The target is the RNA-binding protein KhpB from Amygdalobacter, possibly just one domain of it.

Target sequence: MRSIEVKAKTIDEAVSQGLAQLGLTKDAVVIKVLQEPEAGSFLGFGRKSAIVQLTELDEATIEQTKADETPVNAKSAAEKFINDILNNMHVVNVLKCEEDEESLHFNISGDDCGILIGRRGETLRALQYLTSLVVHQAGSDKRVILDVGDYFEKRKDALIKLAKQTAKRSLENGNAYELSPMRSLDRRVIHECLTGIKGILTYSEGDEPNRYVVIDLSEDYVPNMPIPEELKDVDENEEV

Starting minibinder: PPRFDFENATPEEREERRRNVLEALEAFAEFLREFRGDRRAILALFEAFARFLRNGGTPEEFERDMERELRR

Folding the sequences together gives this model.
């Protein structure tokens, strides 16, 4: 069967070009990412193109795949579930899955995949939860970890930045500050990143869905104390 | 079974389709977080979601299909 490699600026472009070149739809090929794209310096040094391989499925392979539509394991069940959703929205994507002893790790990448995230990641969390139910129904106890690009890593970094900015402001002004309501996992990020910072105490107040973190002064706070090392480079007035 | 006709869909129809799928997905997850049915009931609801994906319906049509499955 035909197999081609396509080089483009992004994974989405490479897949689209490959499908067009073969005259096939996504369900008639196997897609493998050979090289992830990288932005280089502003002059282009160190830049990498996306390289994908598309391999045409033959009629017998397509027929056997349809006969096996009932997934035989939890990984396949989850992949089918996710792909059915993405295909019905016509989102050009690459779905990667890695499995370890405790978890199935899914990553969805592609230029239009941002629509899967939703407000504060609510859509992505819904997809992860539904996928976890699919995995459980297929007989696996493994945890499902699902992300679009690096969304959850970026969200964690933003929460840490907000927490440290607020803690620095608290030490400088001698005041406690309340953050906006957020989910328990996000509150945990803030509590953990501020643990052990001299002069700072954190706790949660309120009831869900309005529960929030308070960043307050601890017993070892002293007016005009030196700014702790953890907060030294933080610009507490920068918008986040 | 009929499928959403991507080649003949207008940009507005494609955007509405994406919105409907995302709304149904979020509503389905919300419902299942509180749902206490057995494995058979949950599987039937996932089959209703699969039909919704194939048929290109609205979130409200998906909800009615779920209700029918729960009465069986």

All structures and binding effects described here are computed predictions, plausible but unmeasured.

## Candidate 1: position 29

What happens when the binder's Ala29 is mutated to Phe? The result is a large predicted loss against the starting design, which remains the baseline. Ala29, in the first helix, lies against the target's Ala126 and Leu130. The model cannot place the mutant reliably, perhaps because a ring crowds this close fit.

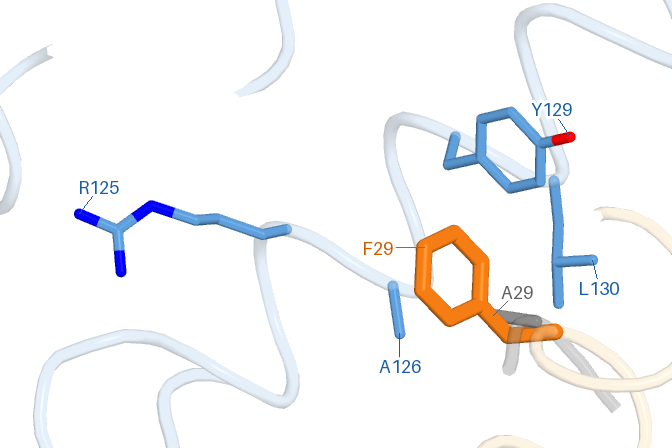
Ala29 to Phe, overlaid on the earlier pose, with the old side chain gray, the new one orange and target residues, including Ala126 and Leu130, blue. These views use one predicted model apiece and draw its polar contacts as dashes; the text follows the consensus of the predictions, so the two can differ.

## Candidate 2: positions 26 and 53

How do Glu26 to Ala and Leu53 to Tyr fare together? They rank worse and are dropped. Glu26 hydrogen-bonds to the target's Thr123, while Leu53, in the second helix, meets target residues Asp84, Ile85 and Asn88. The new binding arrangement is uncertain, and either mutation could be responsible.

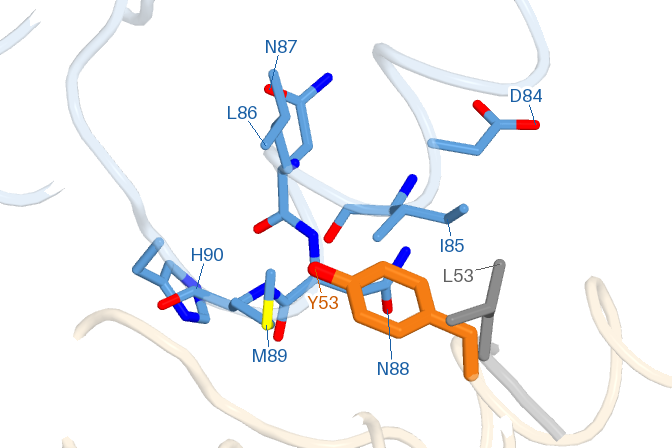
Leu53 to Tyr on the earlier pose, near target Asp84, Ile85 and Asn88.

## Candidate 3: positions 22, 26 and 43

What about Leu22 to Ala, Glu26 to Ser and Leu43 to Ile? This set is predicted to weaken binding, so the baseline stays. On the target, Leu22 normally touches Met89 and Ile115, Glu26 touches Thr123, and Leu43 touches Gln137. Shorter side chains may cover too little surface, but no dependable pose emerges to show it.

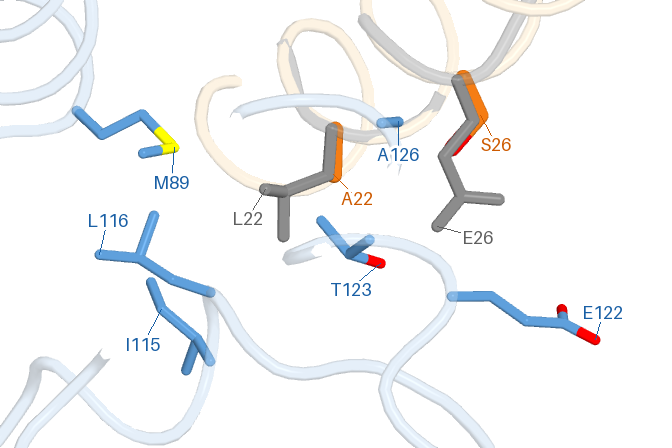
Leu22 to Ala and Glu26 to Ser on the earlier pose, near target Met89, Ile115 and Thr123.

## Candidate 4: positions 29, 32 and 49

Do Ala29 to Thr, Leu32 to Ala and Phe49 to Leu help? By the model, this candidate is less likely to bind, and it is set aside. Thr adds bulk beside target Ala126, while the other mutations shrink side chains resting on target Leu133 (Leu32) and on Phe81 and Ile85 (Phe49). With the pose unresolved, no single cause stands out.

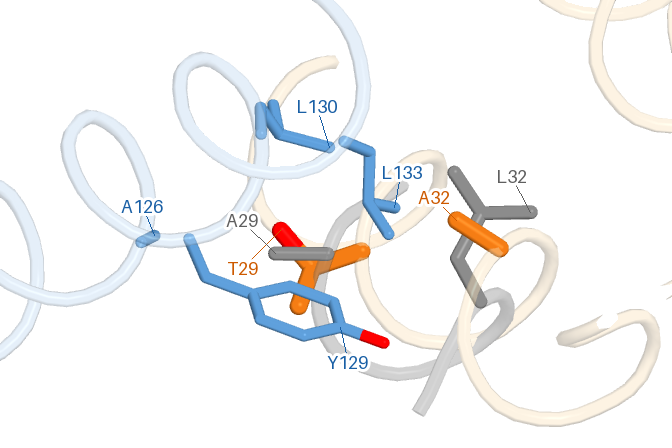
Ala29 to Thr and Leu32 to Ala on the earlier pose, near target Ala126, Tyr129, Leu130 and Leu133.

## Candidate 5: position 28

What does Phe28 to Tyr do? It ranks far worse and is discarded. Phe28 leans on the target's Leu130, and the mutant has no trustworthy placement. Tyr adds only a hydroxyl, which may be costly to bury in nonpolar surroundings.

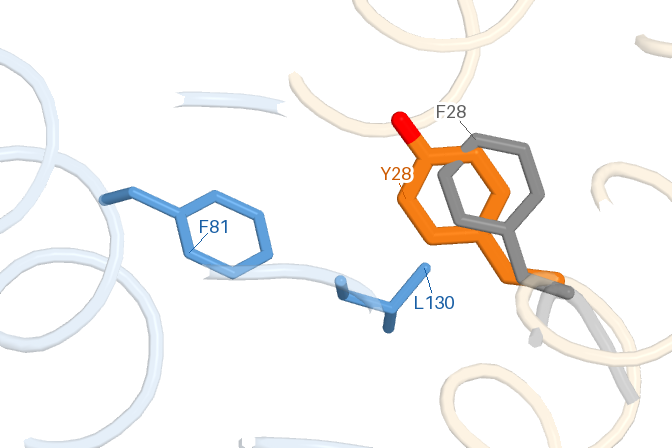
Phe28 to Tyr beside target Phe81 and Leu130.

## Candidate 6: positions 21 and 25

How does the binder respond to Val21 to Ile and Leu25 to Ile? The pair brings a predicted gain and becomes the baseline. Ile21 keeps the contact with target Met89 and adds Asn88, while Ile25 retains Ile85, Ala126, Leu127 and Leu130. The binder's Leu22 newly reaches target Leu116 and Thr123, though its Arg18 loses a salt bridge to Asp112. Fuller packing may outweigh that loss, but neither mutation can be credited alone.

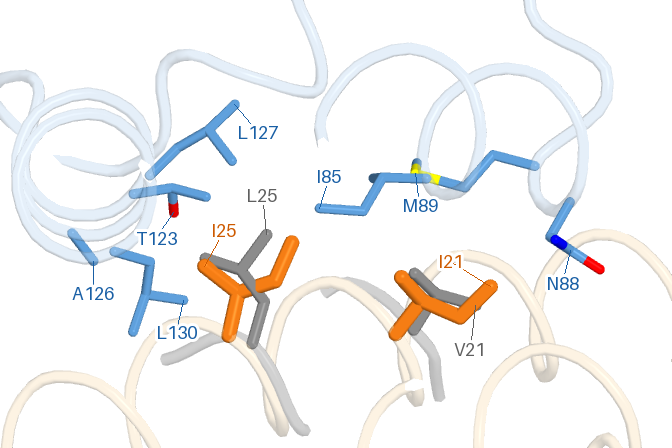
Val21 to Ile and Leu25 to Ile among target Ile85, Asn88, Met89, Leu127 and Leu130.

## Candidate 7: positions 18, 32 and 49

What follows from Arg18 to Tyr, Leu32 to Val and Phe49 to Ser? A large predicted loss leaves the baseline unchanged. Arg18 hydrogen-bonds to the target backbone at Met89 and His90, which Tyr may not reproduce. Val and Ser offer less nonpolar surface to target Leu133, Phe81 and Ile85. Any of these could matter, as the model settles on no clear pose.

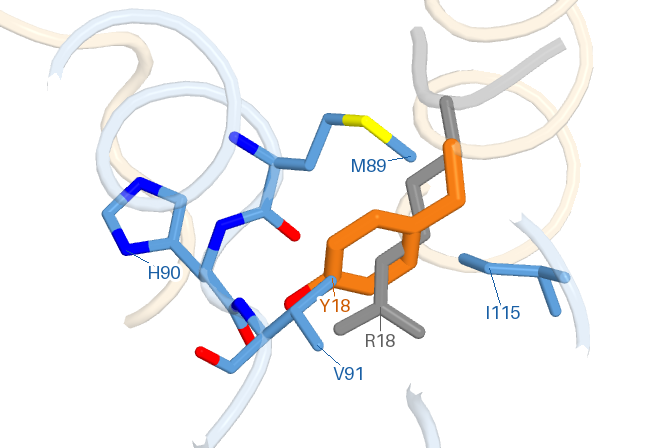
Arg18 to Tyr on the earlier pose, near target Met89 and His90.

## Candidate 8: position 46

How does Phe46 to Leu compare? It ranks worse, so Phe stays. From the second helix, Phe46 spans the target's Phe81, Leu133 and Val134, whereas Leu reaches only Val134. The binder's Leu22 and Leu43 also lose touch with target Thr123 and Gln137, respectively. Leu seems too small for this hydrophobic patch.

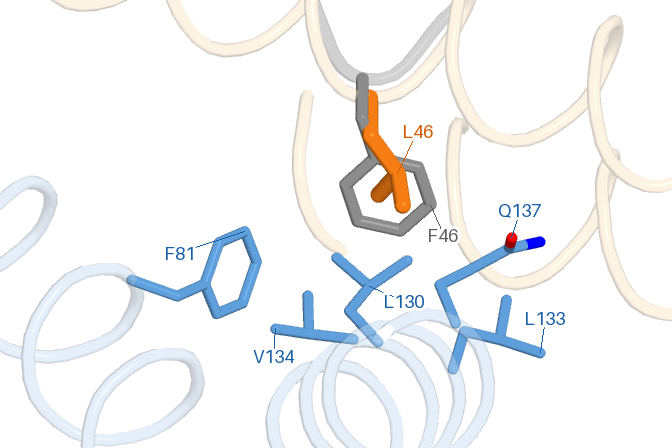
Phe46 to Leu facing target Phe81, Leu133 and Val134.

## Candidate 9: position 29

What is the effect of Ala29 to Trp? It is predicted to weaken binding and is not kept. Trp retains target Ala126 but trades Leu130 for Tyr129. The binder's Ile25 loses target Leu127 and Leu130, and Leu32 loses its backbone hydrogen bond to Tyr129. As with Phe, bulk here probably keeps the helix from seating closely.

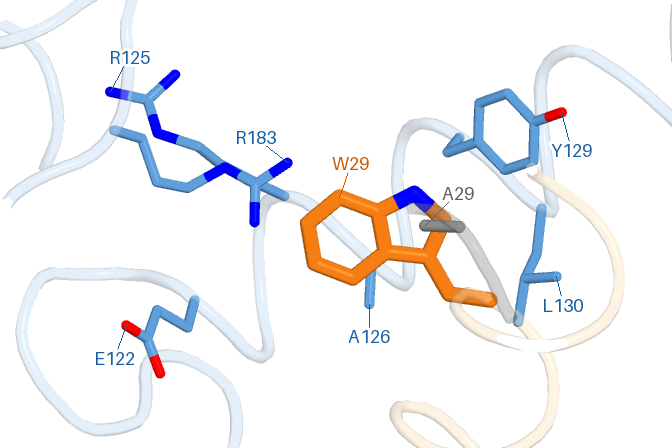
Ala29 to Trp near target Ala126, Tyr129 and Leu130.

## Candidate 10: position 6

What comes of Phe6 to Trp? This candidate ranks better and takes over as the baseline. Phe6, in a binder loop, touches only the target's His90, while Trp also covers Met89. The exposed edge of the site apparently has room for a broader ring.

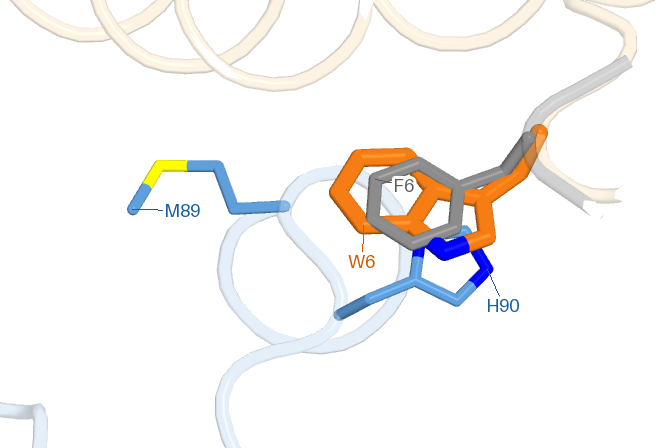
Phe6 to Trp by target Met89 and His90, with the old binder overlaid on the new pose.

## Candidate 11: position 46

With Trp6 in place, how does Phe46 to Leu fare? Again there is a predicted loss, and Phe is retained. Leu once more holds target Val134 but gives up Phe81 and Leu133, supporting the idea that this patch needs a large side chain.

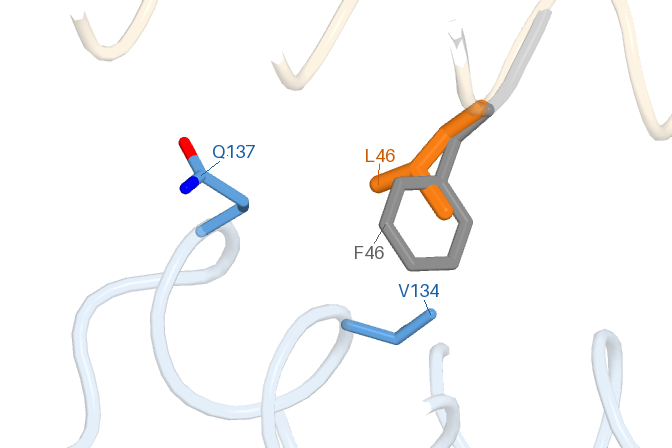
Phe46 to Leu near target Val134 and Gln137, with the old binder overlaid on the new pose.

## Candidate 12: position 15

Does Glu15 to Ala matter? The ranking is essentially unchanged, and the baseline keeps Glu. Neither side chain makes lasting contact with the target from this spot in the first helix, which probably explains the indifference.

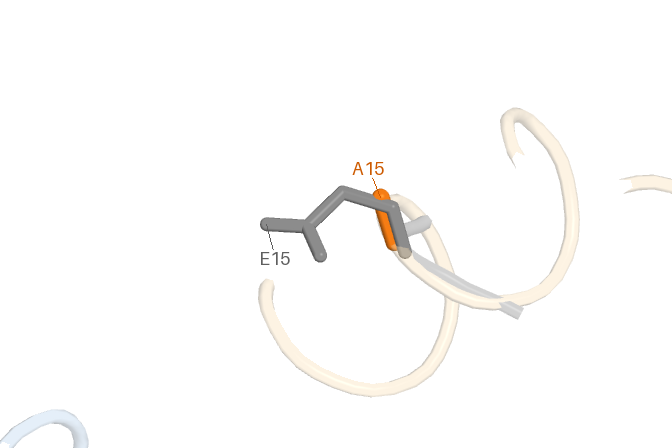
Glu15 to Ala, with no target residue near enough to draw.

## Candidate 13: position 26

What happens with Glu26 to Ile? It is predicted to strengthen binding and joins the baseline. Glu26 hydrogen-bonds to target Thr123 but sits near the similarly charged Glu122. Ile packs against both, although the binder's Ile25 slips off target Leu130. Removing repulsion while keeping bulk may be the advantage. Ala and Ser also removed the charge, but are smaller and came with other mutations.

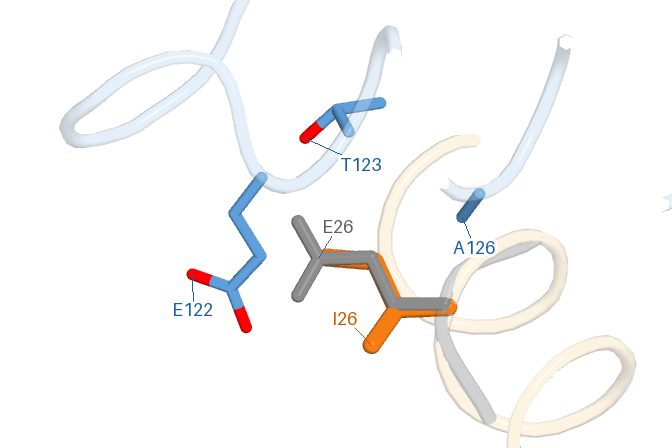
Glu26 to Ile beside target Glu122 and Thr123.

## Candidate 14: positions 25, 43 and 65

What do Ile25 to Met, Leu43 to Glu and Asp65 to Glu do together? The model finds this candidate more likely to bind, making it the baseline. Met25 keeps target Leu127 and exchanges Ile85 and Ala126 for Thr123 and Leu130. Glu43 only grazes target Gln137, and position 65, in the third helix, still has no stable target contact.

Elsewhere, the binder's Arg18 gains target Ile115, Phe46 regains Leu130, and Arg39 adds a backbone hydrogen bond to Gln137, while Leu22 loses Leu116. Flexible Met may let the helices settle better, but its contribution is not isolated.

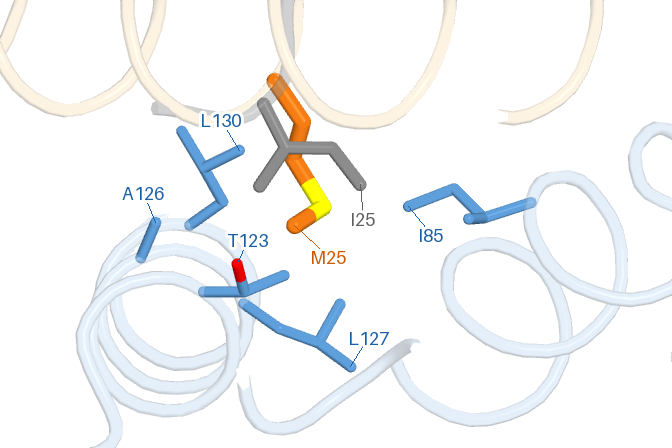
Ile25 to Met among target Ile85, Thr123, Ala126, Leu127 and Leu130.

## Candidate 15: positions 39 and 46

How do Arg39 to Ser and Phe46 to Trp compare with the baseline? They rank about level with it and are not adopted. Ser39 gives up Arg's hydrogen bonds and packing with target Gln137, which the binder's Ile42 also leaves. Trp46 keeps Phe's partners and adds Gln137, while the binder's Leu22 picks up target Thr123. These effects may cancel out.

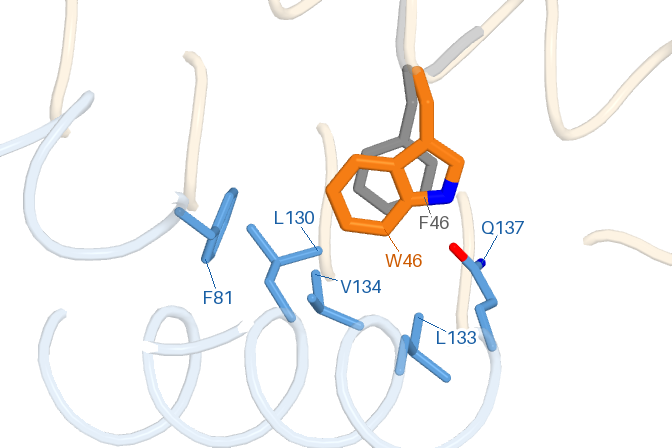
Phe46 to Trp near target Phe81, Leu130, Leu133, Val134 and Gln137, with the old binder overlaid on the new pose.

## The resulting design

Candidate 14 is the best overall, ranking far better than the start with a confidently predicted interface. It carries Trp6, Ile21, Met25, Ile26, Glu43 and Glu65.

Final sequence: PPRFDWENATPEEREERRRNILEAMIAFAEFLREFRGDRRAIEALFEAFARFLRNGGTPEEFEREMERELRR

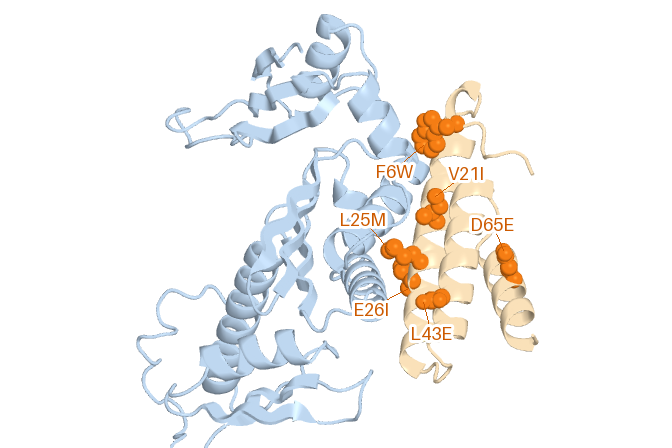
The final complex, with the target pale blue, the binder pale orange and side chains that differ from the start as orange spheres.

## What the target wants

The predictions favor nonpolar coverage of the target's helices: Met25 against Leu127 and Leu130, Phe28 against Leu130, and a large aromatic at binder position 46 across Phe81, Leu133 and Val134. The binder's Leu32, Phe49 and Leu53 extend this surface, though they were mutated only in combinations. Binder position 29 appears to need something as small as Ala.

Around the rim, the model prefers Trp6 over target Met89 and His90, and uncharged Ile26 beside target Glu122. The best design also keeps hydrogen bonds from Arg17, Arg18 and Arg39 to target Asn88, the Met89–His90 backbone and Gln137, respectively. The predictions argue against a ring at binder position 29, an added hydroxyl at 28, a smaller side chain at 46 and a negative charge at 26.